# A minibinder against a Thermococcaceae PemK/MazF family toxin

The surface this binder covers is a largely hydrophobic patch of strands and helices, edged by polar side chains and exposed backbone. It belongs to a type II toxin-antitoxin system PemK/MazF family toxin from Thermococcaceae. All structures and binding outcomes here come from prediction, and none has been measured.

Target sequence: MNPKGELSQWEIVLVDFPFVDLTSRKLRPALVASNKELNRISNAIVVLQITSNLNSGFAEYNVGITDRDVIRYAGTRPLRPSLIKPYVVFTLEKSLIRKRIGVLREEKIQEVKEGLKRVFGLYGQPMRVSSPLGRNFPHHPERSGEEGLKS

Starting binder, 90 residues: GKSKKSASEEERKKFYMKQYRMALNMLKELLESLEKEKNSGKGSPELEERIKGLKEFIKEKEEELREMEKGDYSAELLYQRFMQILLSIL

Folding the sequences together gives this model.
Amino acid sequence: MNPKGELSQWEIVLVDFPFVDLTSRKLRPALVASNKELNRISNAIVVLQITSNLNSGFAEYNVGITDRDVIRYAGTRPLRPSLIKPYVVFTLEKSLIRKRIGVLREEKIQEVKEGLKRVFGLYGQPMRVSSPLGRNFPHHPERSGEEGLKS
Amino acid sequence: GKSKKSASEEERKKFYMKQYRMALNMLKELLESLEKEKNSGKGSPELEERIKGLKEFIKEKEEELREMEKGDYSAELLYQRFMQILLSIL
Repeated sequence: MNPKGELSQWEIVLVDFPFVDLTSRKLRPALVASNKELNRISNAIVVLQITSNLNSGFAEYNVGITDRDVIRYAGTRPLRPSLIKPYVVFTLEKSLIRKRIGVLREEKIQEVKEGLKRVFGLYGQPMRVSSPLGRNFPHHPERSGEEGLKS
Repeated sequence: GKSKKSASEEERKKFYMKQYRMALNMLKELLESLEKEKNSGKGSPELEERIKGLKEFIKEKEEELREMEKGDYSAELLYQRFMQILLSIL
């Protein structure tokens, strides 16, 4: 199937990050987490980082995916075994999207939603800056052990 | 991450401040869209409650932004507050 129209929530896109190592840009997969209403009205979207580095980040918060979890659009390559990191979140301009890969299958969407609940339980609590929130996930996105994913 | 701390800290703060402002703008765009829906005769108690809550949240996050701009703040605090905005978007 070919992508047309508005971006859907839970769609995987390839994003051209302009701050990749300051020498070149790299295309990286990301999962659209913003809902369709926002995706339609805004020039920006909210995404979760996807990485094929299976040793990255914090295992208990990562959501594993493979190509079987994705309904791919025509002309796209199979997704390598990867991790969705619900604790690595970005707001990106839609203009940085270079390619639309596909949409997560429902079962995996539910896993991602559960992962988000766990992460947001860490950050959405009332103000307690001395709690574990002040030490843990993610201290800094660069701590993920990956290339500097900077905008 | 430990390498290049000084440059990395200021770069991280600049990066997440941009993210914070973009996310806040997305909320303002949503508010505008909801208000248009209300004014078009599609109002409901649920829509009114959503609009009220969103206005209050945006005001809170704008105040937090002004507070951070006036004072010294960590990249961690900025990121924590950014994640709270994203809660309202997801």

The binder's first helix lies across target residues E37 to V46 and the strand from F90 to E93. Its third helix meets V46, V89 and F120, while its second contributes a salt bridge from R50 to target E37. Each trial mutates the template, meaning the best design so far, and is compared with it.

## The strand around target T91 and the binder's periphery

Trial 1 changes M to Y at position 22, in the first helix, where methionine lies against target T91, L92 and E93. Predicted binding drops sharply. The variant cannot be placed reliably on the target, perhaps because a rigid ring cannot follow the strand as flexible methionine does.

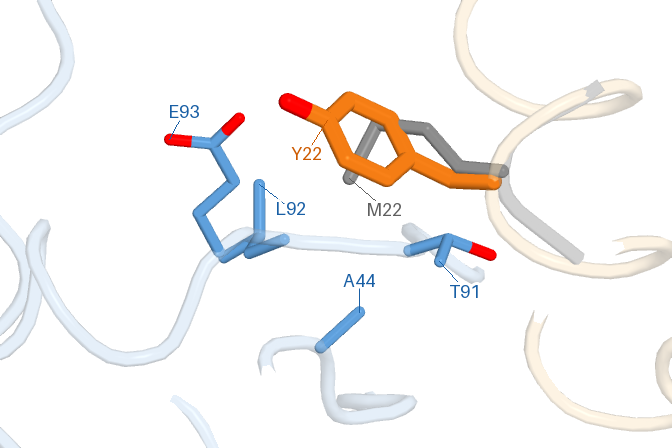
M to Y at position 22, overlaid on the template's pose near target T91, L92 and E93, with the old side chain gray, the new one orange and target residues blue. These views use one predicted model apiece and draw its polar contacts as dashes; a bond that most other predictions lack is treated as absent in the text.

Trial 2 combines G to E at position 1, which has no lasting target contact, with M to F at position 22. The variant is predicted to be a worse binder than the template. The binder repositions, E1 stays free, and F22 keeps T91 but loses L92 and E93. This again suggests a poor fit for rings, although the mutations are not separated.

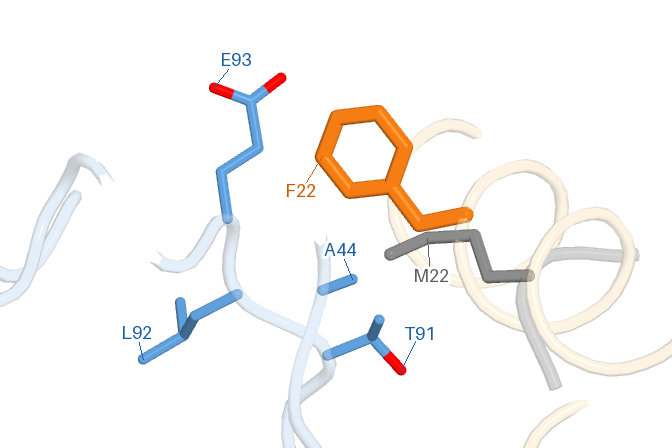
M to F at position 22, with target A44, T91, L92 and E93.

Trial 3 changes E to T at position 64, in the second helix, and L to E at position 77, in the third. Neither original residue has a persistent target contact. Together they increase predicted affinity, and this variant becomes the template. The binder settles differently, but neither new side chain engages the target, so their contacts do not explain the gain.

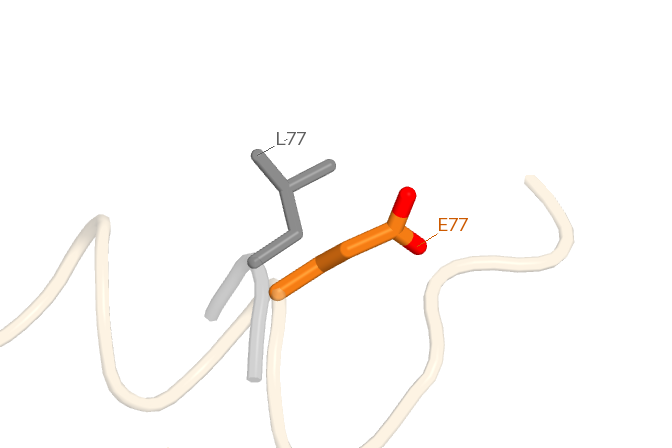
L to E at position 77, with the old binder overlaid on the new pose and no target residue near enough to draw.

Trial 4 changes A to G at position 7, clear of the target, and Q to M at position 84, which grazes target Y123. The pair appears to impair modelled binding severely. Neither new residue holds a contact, the binder moves, and the backbone of its I89 loses a hydrogen bond to target N35. Glycine may weaken the first helix, but either mutation could be responsible.

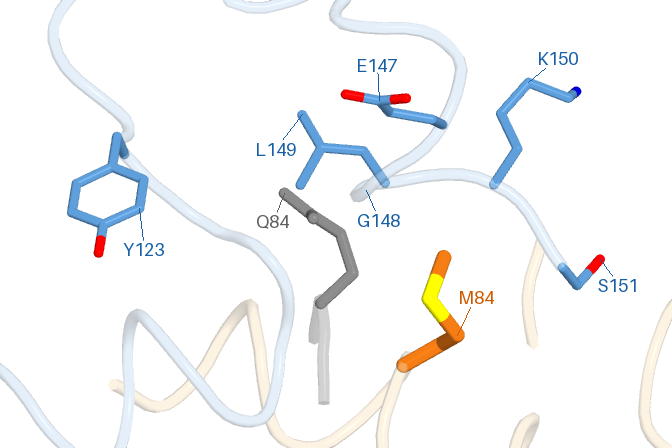
Q to M at position 84, with target Y123 and E147 to S151.

Trial 5 changes Q to A at position 19. This first-helix glutamine rests on target F90 and T91 and hydrogen bonds to the backbone and side chain of T91. Relative to the template, predicted affinity is greatly lowered. No dependable binding arrangement emerges, probably because alanine can neither reach the strand nor satisfy its polar groups.

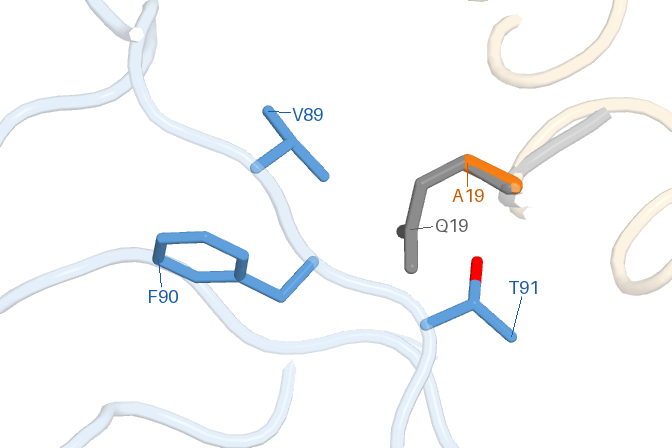
Q to A at position 19, overlaid on the template's pose beside target V89, F90 and T91.

## Around target V46 and the binder's first helix

Trial 6 changes A to Y at position 23, which brushes target T91, and L to Q at position 86, which sits against target V46, V89 and F120. In short, the prediction is much worse. The complex is no longer well defined. Tyrosine may crowd a tight space, or glutamine may bury an amide among hydrophobic groups.

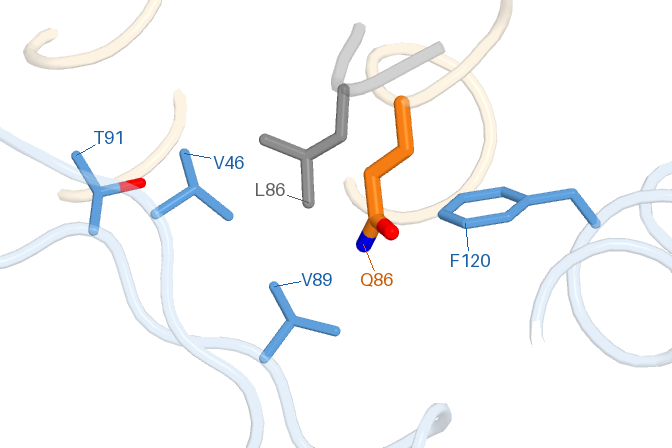
L to Q at position 86, overlaid on the template's pose among target V46, V89, T91 and F120.

Trial 7 changes S to W at position 6, which skims target R135, and I to Y at position 89. That isoleucine contacts target S34, L38 and V46, and its backbone hydrogen bonds to N35. With both mutations, predicted binding falls steeply. The binder's placement becomes uncertain. Either large ring could be hard to accommodate.

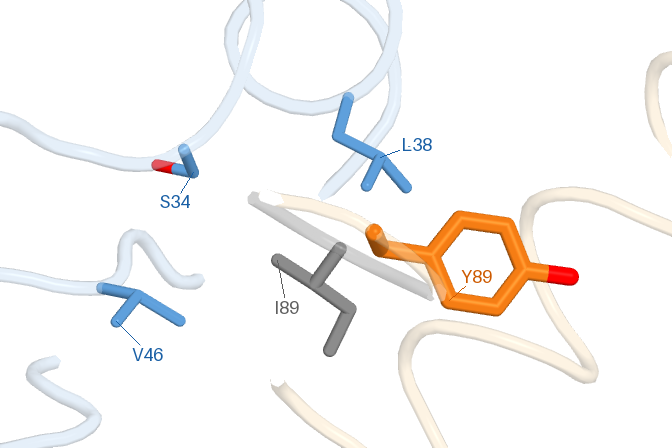
I to Y at position 89, overlaid on the template's pose near target S34, L38 and V46.

Trial 8 changes K to L at position 2, in the N-terminal loop, with no regular target contact. The variant is predicted to bind about as well as the template, and is not kept. The binder adjusts its position, but leucine also finds no partner, which probably explains the indifference.

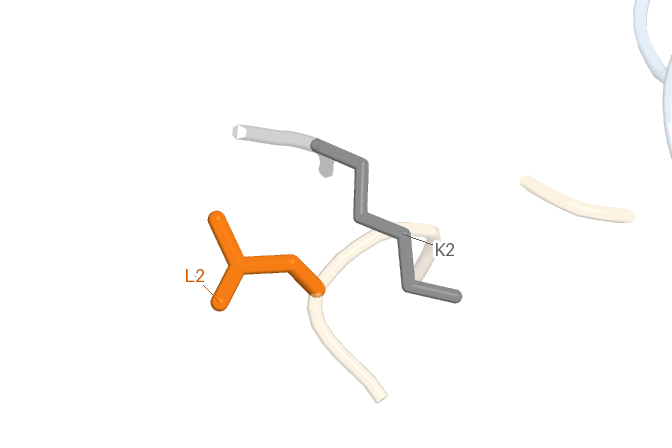
K to L at position 2, with the old binder overlaid on the new pose and no target residue within drawing range.

Trial 9 changes K to M at position 5, away from the interface, and S to T at position 33, against target I41. These mutations greatly decrease predicted affinity. In an altered pose, M5 grazes target D21, T33 still meets I41, and binder R12 gains a hydrogen bond to the backbone of target L133. These contacts offer no clear reason for the loss.

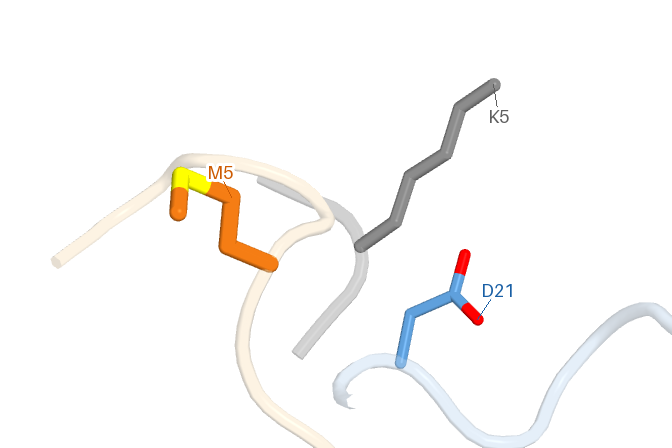
K to M at position 5 near target D21, with the old binder overlaid on the new pose.

## The target surface from E37 to V46

Trial 10 changes L to I at position 30 and Y to L at position 79. L30 nestles against target E37, L38 and I41, while Y79 hydrogen bonds to the backbone of target Y87 and contacts S131 and P132. The pair appears to harm modelled binding badly. No trustworthy complex results. Leucine cannot make tyrosine's side-chain hydrogen bond, and isoleucine branches closer to the helix, so both are plausible causes.

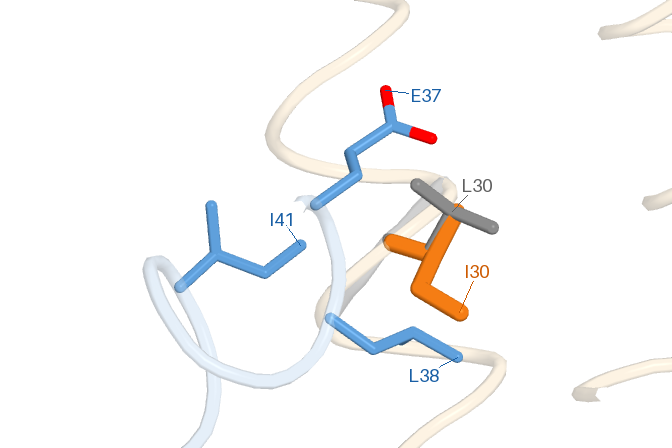
L to I at position 30, overlaid on the template's pose beside target E37, L38 and I41.

Trial 11 changes R to F at position 12, which lies along target L133 and G134, and M to F at position 26, which fits among target L38, A44, I45 and V46. Predicted affinity ends up far below the template's. The binder finds no convincing placement. The hollow around M26 may need a flexible chain, though the loss of arginine could also matter.

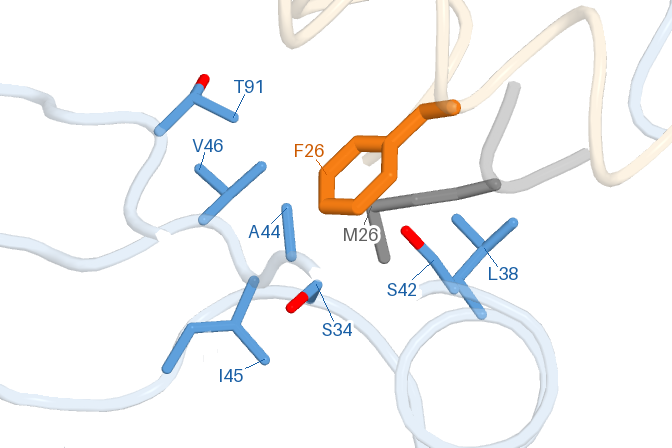
M to F at position 26, with target S34, L38, S42, A44, I45, V46 and T91.

Trial 12 changes E to Q at position 29, where glutamate touches and hydrogen bonds to target S42. In a word, the prediction is better, and the variant becomes the template. Glutamine keeps both interactions. Binder M83 gains contact with target Y123, while the backbone of binder I89 loses its bond to N35. A neutral amide may cost less to bury than a carboxylate while serving serine just as well.

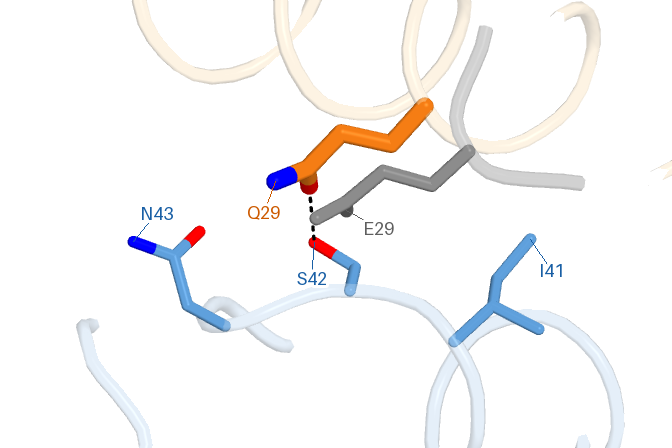
E to Q at position 29, with target I41, S42 and N43.

Trial 13 changes L to K at position 30, the leucine against target E37, L38 and I41. Predicted binding drops a long way. Lysine forms a salt bridge with E37 and keeps I41, but loses L38, and binder R50 gives up its own bridge to E37. As the binder moves, its L54 meets target L133 and its Q80 and M83 leave Y123. The mutation seems to trade one salt bridge for another at the cost of hydrophobic packing.

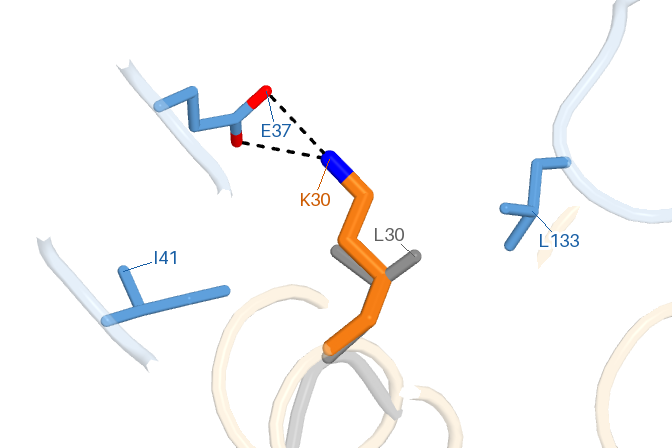
L to K at position 30 near target E37, I41 and L133, with the old binder overlaid on the new pose.

Trial 14 changes I to L at position 89, where the third helix ends against target S34, L38 and V46. The variant is predicted to be roughly as good a binder as the template, which stays unchanged. Leucine keeps L38 and V46, loses S34, and makes a backbone-to-backbone hydrogen bond with N35. In the adjusted pose, binder Q29 bonds to target N43, while binder Y79, Q80 and M83 lose Y123. Gains and losses may cancel.

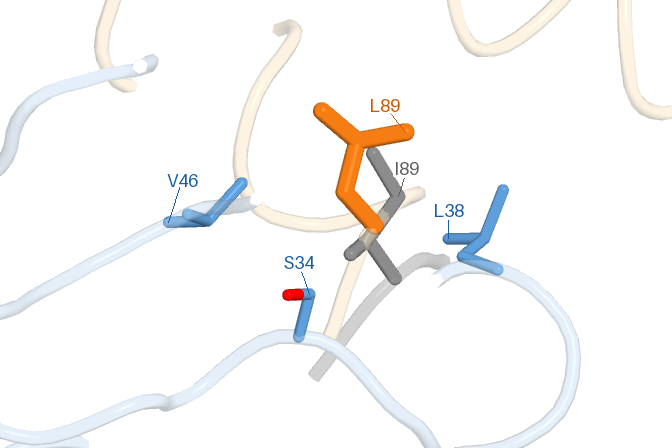
I to L at position 89, with target S34, L38 and V46.

## The target strand from V89 to T91

Trial 15 changes Q to F at position 19, replacing the glutamine that contacts target F90 and hydrogen bonds to T91. The mutation decreases predicted affinity drastically. As with alanine, no reliable complex forms. Since small and large nonpolar replacements fare alike, the amide's hydrogen bonding is probably what counts.

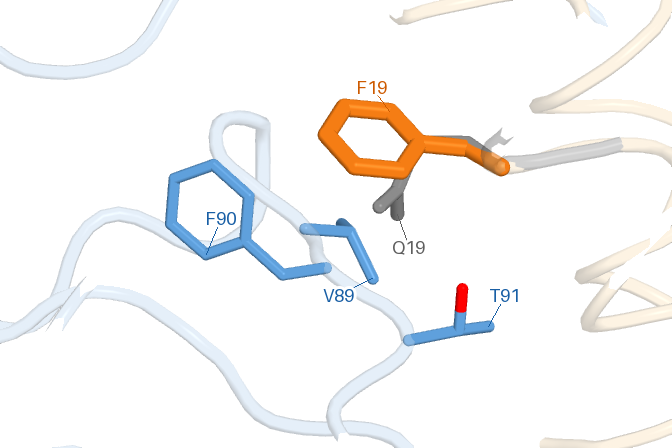
Q to F at position 19, overlaid on the template's pose beside target V89, F90 and T91.

Trial 16 changes F to Y at position 15, a first-helix ring resting on target F90. This appears to impair modelled binding. Tyrosine keeps F90 and adds H140, but the binder shifts: its F82 loses target T91, while its I89 regains backbone bonding to N35. The new hydroxyl has no evident hydrogen-bond partner and may disturb the fit.

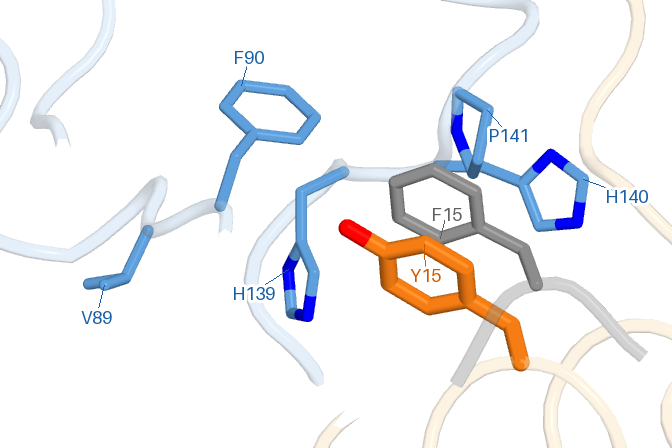
F to Y at position 15, with target V89, F90, H139, H140 and P141.

Trial 17 changes F to Y at position 82, a third-helix ring against target V89, F90 and T91. Relative to the template, predicted affinity is raised, and the mutation is kept. Tyrosine preserves the packing and hydrogen bonds to the backbone and side chain of T91. Binder Q19 gives up its bond to that side chain but retains the one to the backbone. Here the added hydroxyl has partners, which probably explains the benefit.

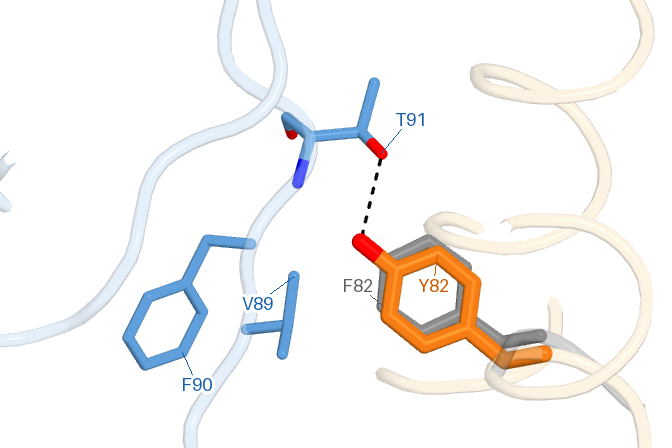
F to Y at position 82, with target V89, F90 and T91.

## The resulting interface

The best design is the trial 17 variant, carrying E to Q at position 29, E to T at position 64, L to E at position 77 and F to Y at position 82. It is predicted to bind far better than the starting design, with a confidently modelled interface.

Final sequence: GKSKKSASEEERKKFYMKQYRMALNMLKQLLESLEKEKNSGKGSPELEERIKGLKEFIKEKEETLREMEKGDYSAEELYQRYMQILLSIL

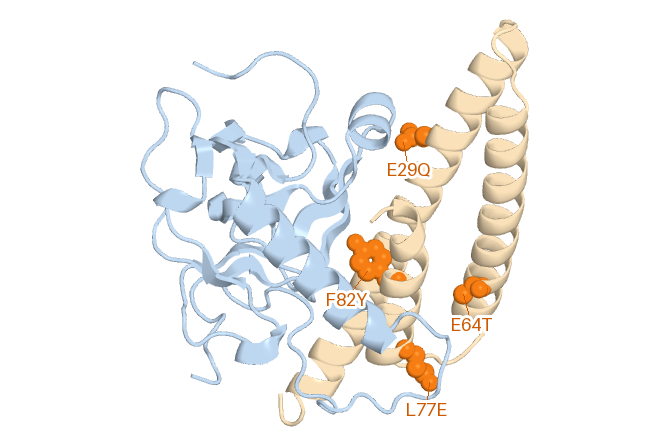
The whole final complex, with the target pale blue, the binder pale orange and side chains that differ from the start as orange spheres.

The predictions favor a binder that meets target T91 with hydrogen bonds, from glutamine at position 19 and tyrosine at 82. Beside them, they prefer phenylalanine at 15 against target F90 and flexible methionine at 22. Near target S42, neutral glutamine at 29 is favored over glutamate.

The hydrophobic surface of target L38, I41, V46, V89 and F120 is covered by aliphatic side chains: binder M26, L30, M83, L86, L87, L90 and either isoleucine or leucine at 89. Binder R50 pairs with target E37, and Y79 bonds to the backbone of target Y87. Support for M26, Y79 and L86 comes only from contacts and paired mutations, and R50, M83, L87 and L90 are untested.

The predictions argue against nonpolar residues at 19, rings at 22, tyrosine at 15 and lysine at 30. They favor added polar groups where the target offers a partner and the existing packing survives.